A tyrosine in a loop of the target, a YHS domain protein from Flavobacteriaceae, stood out in the starting complex because two helices of a 63-residue minibinder converged on it.

Target sequence: MWMSFEFYGQQEAIYNEQNGFIAKGYDVVSYFEKKPEKGIFNFKVNYKGAHLMFSSQVHLELFNSDPEKYFPQYGGWCAYAMAVSGQKVHVNPKTYEIRDAKLYLFYNRYFDNTYSKWLNENPEKLGLQADKYWDQIKNSL

Starting binder sequence: QLEAEQERLLENPTDRASAEAEVRRLRRKYGRRVAANLEARHAFDAQMFRFGDRLDQRLEQLQ

The predicted pose of the binder on its target:
Amino acid sequence: MWMSFEFYGQQEAIYNEQNGFIAKGYDVVSYFEKKPEKGIFNFKVNYKGAHLMFSSQVHLELFNSDPEKYFPQYGGWCAYAMAVSGQKVHVNPKTYEIRDAKLYLFYNRYFDNTYSKWLNENPEKLGLQADKYWDQIKNSL
Amino acid sequence: QLEAEQERLLENPTDRASAEAEVRRLRRKYGRRVAANLEARHAFDAQMFRFGDRLDQRLEQLQ
Repeated sequence: MWMSFEFYGQQEAIYNEQNGFIAKGYDVVSYFEKKPEKGIFNFKVNYKGAHLMFSSQVHLELFNSDPEKYFPQYGGWCAYAMAVSGQKVHVNPKTYEIRDAKLYLFYNRYFDNTYSKWLNENPEKLGLQADKYWDQIKNSL
Repeated sequence: QLEAEQERLLENPTDRASAEAEVRRLRRKYGRRVAANLEARHAFDAQMFRFGDRLDQRLEQLQ
């Protein structure tokens, strides 16, 4: 029961929590300083059911003051996969882009760097496609 | 073909390095077939993303 429940919860999760945290426990504020850093357990927040960690009290307070500013696009799922198929795909927290003051995260594994594909296939167009798919996912709730 | 090779890897993973090499081989072998068609490349990517997640889960169970 618990094992089955956890499995189903992962398949229907709206936010990408890898190892229990958004951005696999990286400090989402630190991306905006262009120095992504792992959070630590002492600085945690629950925001709308999503769990986040920060590397400092200052970053935790910055997030709480304006969470939507720092929260990653598409629930923290891979922006490229969202754009091309509406698929929720895990990310490498070191593969990111800040574009128009928004945080995008990307799958980068098995020698498949989707950030490179994103850059080569027109990020502005893909962003609009990802926005559309993500709105569909949010509206199906 | 691709699905059969994927299932064999999921049933009998050896170690992480070998599994990663096999995934890379599958991407080269079957990715070539769709290289000229953007929609087919995107469909192939979606299939490989799902497979990668399943393989990661399987390999973590062996640790």

Nothing here was measured at the bench: the structures and all effects on binding are computed predictions.

That tyrosine, the target's Y110, lay between R109 and F111 and was touched by the binder's E20 and V23 on helix 2 and L55 and D56 on helix 3. Nearby, the target's Y80, A81, V89, Y107 and T114 formed a largely hydrophobic patch around the binder's F49, while the target's D112, K117 and E121 made up a charged border.

The first round tested R24K+L55A. The binder's R24, on helix 2, had rested against the target's F111, and L55 against the target's Y110. The predicted effect was negative, and the starting design remained the current lead. The variant could not be placed reliably on the target. Both mutations shortened side chains that covered aromatic rings, so lost packing was a plausible cause, though the pair left open which mattered.

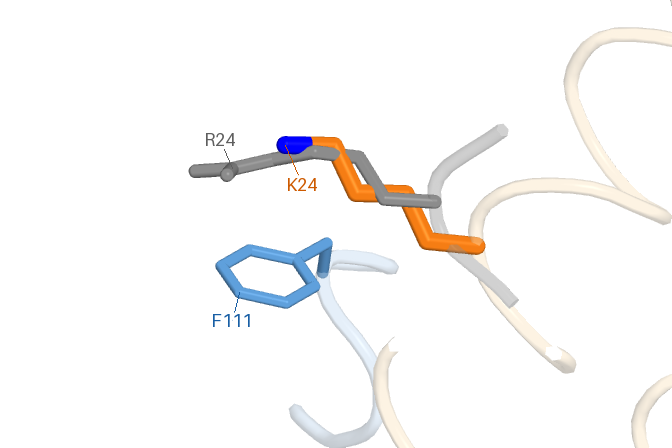
R24K beside the target's F111, with the old side chain in gray, the new one in orange and the target in blue. Each close-up shows one of several predicted models, with close polar atoms joined by dashes; the text follows the consensus of the predictions, so the two can differ.

Round 2 made R8A on helix 1, where the arginine had no lasting contact with the target. The mutation was predicted to be neutral and was not kept. Alanine made no steady contact either, as suited a position outside the interface. Elsewhere, the binder's D53 gained a hydrogen bond to the target's Q10, and E20 lost its salt bridge to the target's R109.

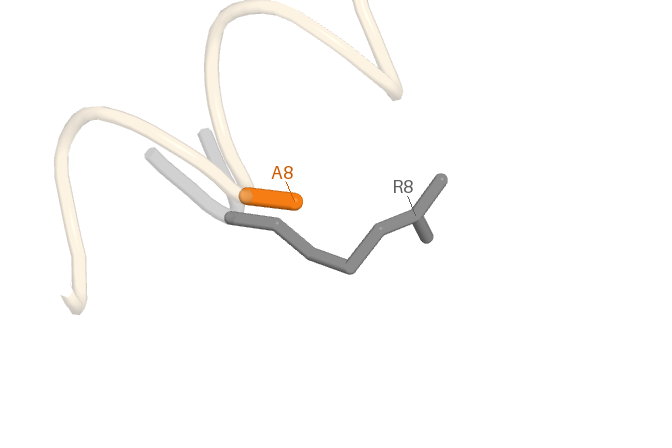
R8A, with no target residue near enough to draw.

Next came D45S+L55Q, both on helix 3. D45 had formed a salt bridge with the target's K117 while lying near the like-charged D112, and L55 had leaned on the target's Y110. This variant was a far poorer predicted binder, with no dependable binding geometry. Losing the ion pair or putting a polar amide against the tyrosine could each have been responsible.

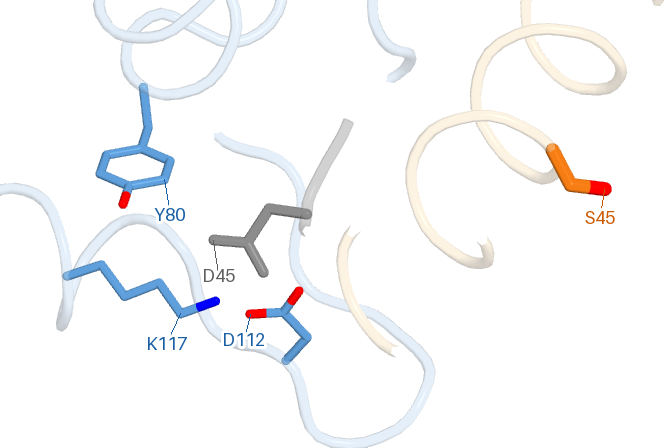
D45S, overlaid on the earlier design's pose, with the target's Y80, D112 and K117.

In round 4, E20W+L38N replaced a glutamate that paired with the target's R109 and touched Y110, along with a helix 3 leucine that grazed the target's E121. Predicted binding was about the same, so the current lead stood. W20 lay against Y110, N38 had no steady partner, and the binder shifted. Helix 3 gained contacts with the target's Q87, Y107 and D112 while helix 2 lost some packing on Y110 and D112, changes that may have cancelled out.

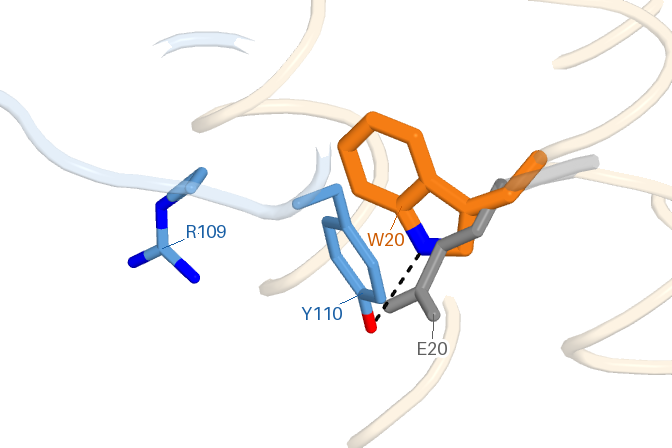
E20W next to the target's R109 and Y110.

Round 5 removed two acids from helix 3 with D45V+D56W. D45 had paired with the target's K117, while D56 had nestled against the target's loop, making a salt bridge to R109 and a hydrogen bond to Y110. The combination was expected to hurt, and no trustworthy complex emerged. Neither replacement could form a salt bridge, and tryptophan may also have crowded the loop.

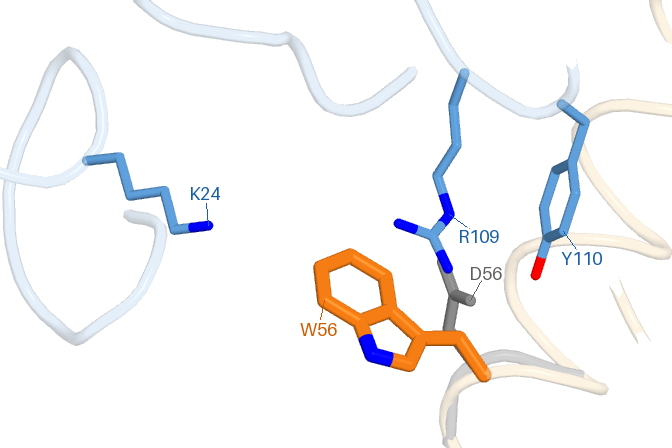
D56W, overlaid on the earlier design's pose, with the target's K24, R109 and Y110.

R24L+G52M followed in round 6. R24 had covered the target's F111, and G52, on helix 3, had only brushed the target's Y110. The predicted effect was positive, and this variant became the current lead. M52 packed against the target's Y107 and Y110, whereas L24 had no steady contact. The binder's D45 gained a hydrogen bond to the target's Y80, and E20 lost its bridge to R109. Methionine probably filled space that glycine had left beside two rings, and it also suits a helix better, but neither mutation was tested alone.

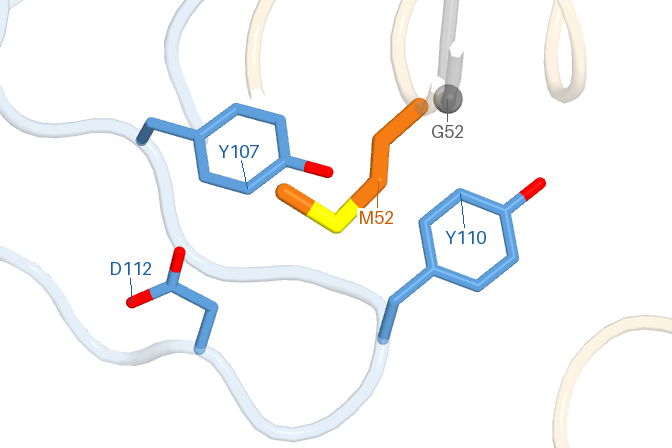
G52M with the target's Y107, Y110 and D112.

Round 7 tried Q47R at a helix 3 position with no regular partner on the target. It was expected neither to help nor to hurt, and was dropped. The arginine found no partner either, and a new hydrogen bond from the binder's D53 to the target's H90 brought no evident gain.

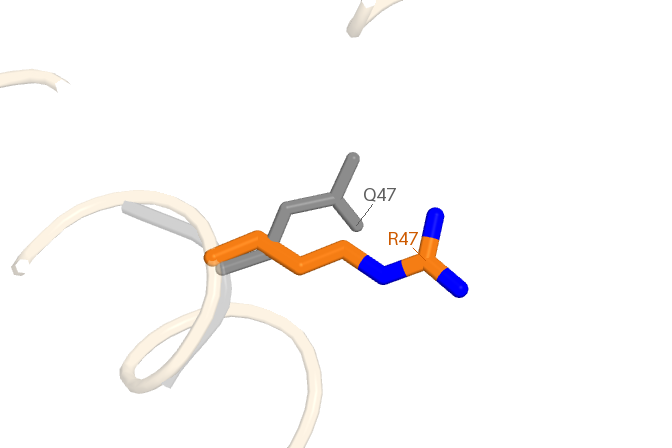
Q47R, with no target residue within drawing range.

In round 8 the mutations were E20L+H42F. E20 had touched the target's Y110, and H42, on helix 3, had sat against the target's V84 and hydrogen-bonded to E121. The pair was predicted to be strongly deleterious, leaving the binder's placement uncertain. Phenylalanine could not replace histidine's hydrogen bond and would have set a nonpolar ring beside a carboxylate. That seemed a likely cost, although E20L may have contributed.

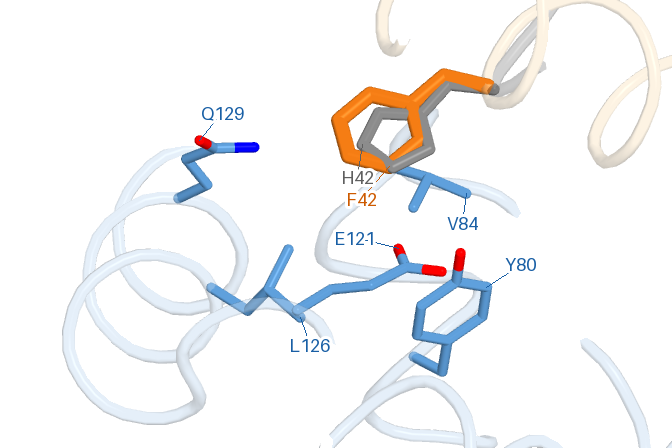
H42F among the target's Y80, V84, E121, L126 and Q129.

Round 9 combined L38H+F49M. L38 had skimmed the target's E121, and F49 had filled the patch formed by the target's Y80, A81, V89, Y107 and T114. The result was a poorer predicted binder. H38 made no steady contact, while M49 reached the same patch residues. The binder's D53 gained contacts with the target's V89 and H90, and R27 lost its salt bridge to the target's D112. A flexible methionine may have fitted less snugly, but the contacts did not clearly explain the decline.

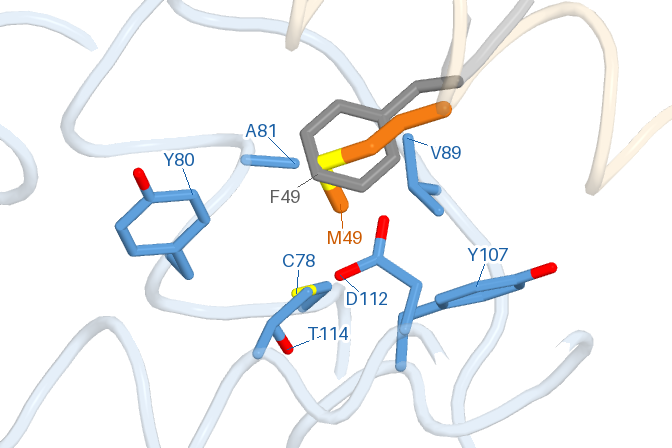
F49M surrounded by the target's C78, Y80, A81, V89, Y107, D112 and T114.

L55E stood alone in round 10, changing a leucine that by then made only glancing contact with the target's Y110. Its predicted effect was strongly negative, and no reliable docked arrangement was found. So light a contact hardly accounted for this. Since the variants with alanine and glutamine here had also fared badly, the leucine may have supported the binder's own packing or kept the surroundings of Y110 nonpolar.

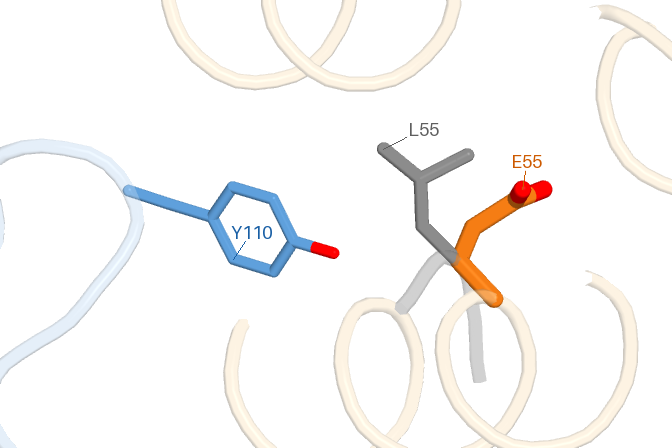
L55E beside the target's Y110.

Round 11 made D53S on helix 3, where the aspartate had hydrogen-bonded to the target's Q10. The change was predicted to be neutral, and the current lead kept its aspartate. Serine had no lasting contact, which suggested that the bond to Q10 was worth little.

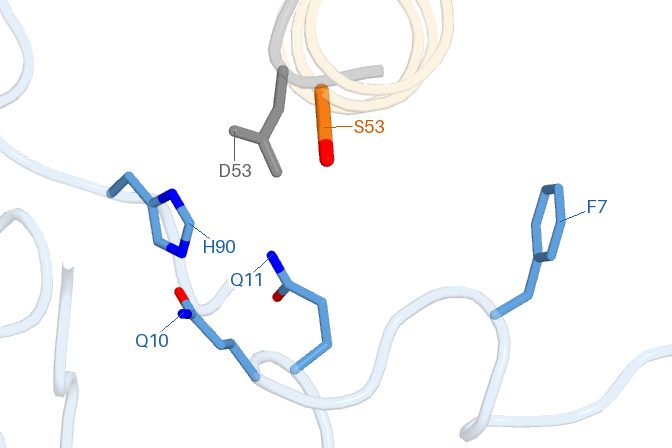
D53S with the target's F7, Q10, Q11 and H90.

In round 12, F49L exchanged the aromatic ring in the target's hydrophobic patch for a branched aliphatic side chain. It was predicted to be beneficial and entered the current lead. L49 retained the target's Y80, A81, Y107 and T114, while the binder's D53 took over V89. H42 gained packing against the target's E121, and R27 lost both its bridge to the target's D112 and its unfavorable closeness to K117. Leucine, smaller than phenylalanine and less flexible than methionine, may have let helix 3 seat more comfortably.

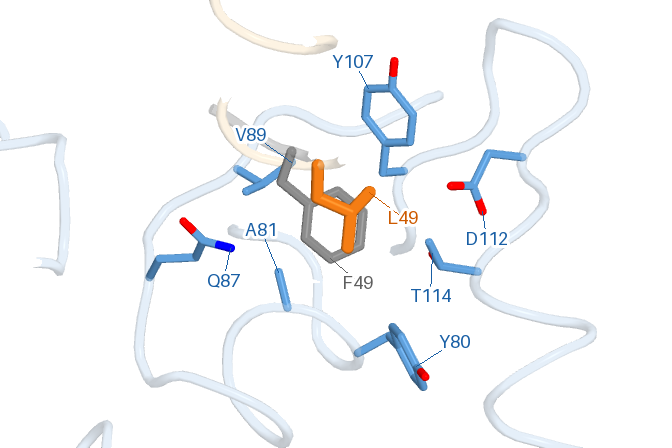
F49L amid the target's Y80, A81, Q87, V89, Y107, D112 and T114.

Round 13 tested R32P+A36G, in helix 2 and the following loop, where neither residue had steadily touched the target. The variant was a better predicted binder, and both mutations were carried forward. The new residues stayed out of contact too, so the interface offered no explanation. Proline and glycine may together have eased the turn into helix 3.

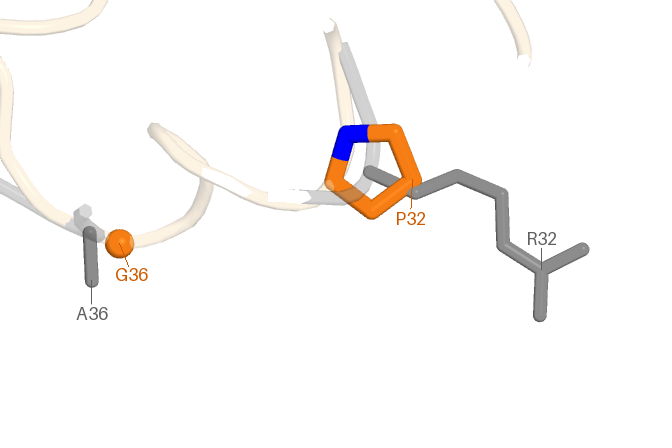
R32P+A36G, with no target residue close enough to show.

L38I, in round 14, altered the leucine at the fringe of the target's E121. The predicted effect was neutral, and leucine stayed. Isoleucine touched E121 just as lightly, consistent with a peripheral position where branching mattered little.

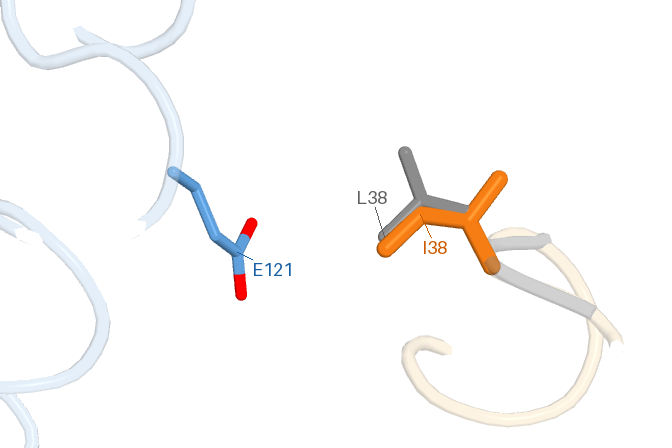
L38I near the target's E121.

Round 15 paired R16F+D45S. R16, on helix 2, had faced the like charge of the target's R109, while D45 had bonded to the target's Y80 and K117 but lay near the acidic E121. This was neither a better nor a poorer predicted binder, and it was not adopted. F16 packed against R109, and S45 hydrogen-bonded to K117. Relief of charge repulsion may have offset the lost salt bridge. The tolerance of serine here also pointed to L55Q as the likelier problem in round 3.

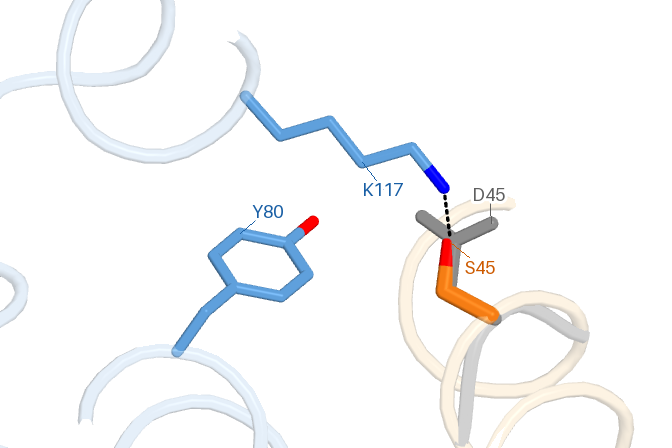
D45S with the target's Y80 and K117.

Round 16 introduced L49R+D53S. L49 had occupied the hydrophobic patch, and D53 now lay against the target's V89 and H90, hydrogen-bonding to that histidine's backbone and side chain. The pair was expected to hurt greatly, and the binder found no convincing position. Burying arginine's charge was the likeliest cause. D53S had been neutral before, but the aspartate had since acquired new partners, so its loss could also have counted.

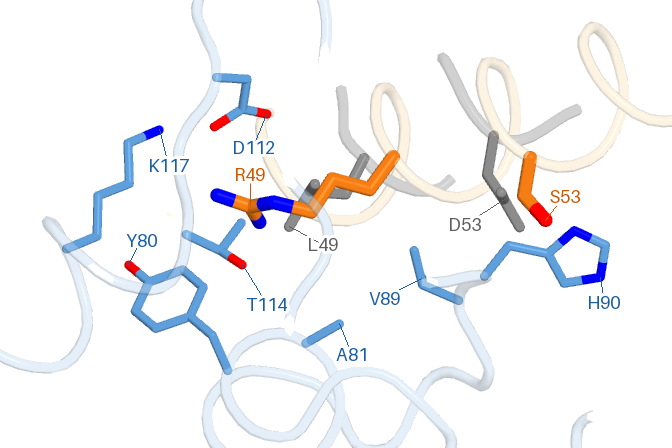
L49R+D53S with the target's Y80, A81, V89, H90, D112, T114 and K117.

The best design overall was the one from round 13, carrying R24L+R32P+A36G+F49L+G52M. It was a far better predicted binder than the start, with a confidently modelled interface.

Final binder sequence: QLEAEQERLLENPTDRASAEAEVLRLRRKYGPRVAGNLEARHAFDAQMLRFMDRLDQRLEQLQ

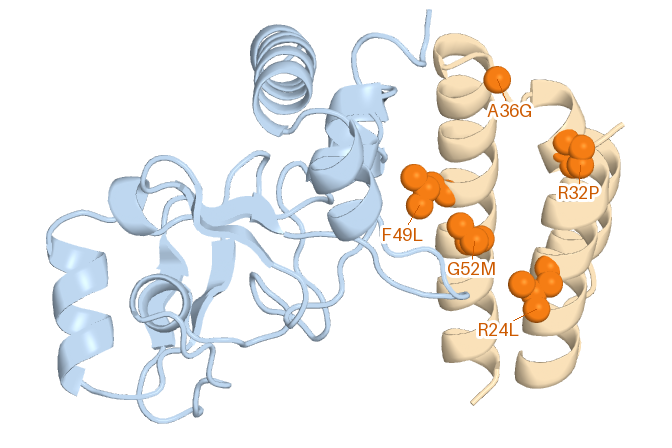
The whole final complex, with the target in pale blue, the binder in pale orange and the side chains that differ from the start as orange spheres.

The predictions favored an interface carried by binder helix 3, with a compact hydrophobic leucine at 49 against the target's Y80, A81, Y107 and T114, and a long nonpolar methionine at 52 across Y107 and Y110. Polar binder residues surrounded them: H42 bonded to the target's E121, D53 to its H90, D56 to its R109 and Y110, and aspartate or serine at 45 to its K117. On helix 2, E20 and V23 met the target's Y110 and L24 ultimately met F111, while proline at 32 and glycine at 36 were favored as a pair away from the interface. The predictions argued against replacing the binder's L55 with a small, polar or charged residue and, on the evidence of paired mutations, against a charge at 49 or a bulky nonpolar ring at 42 or 56.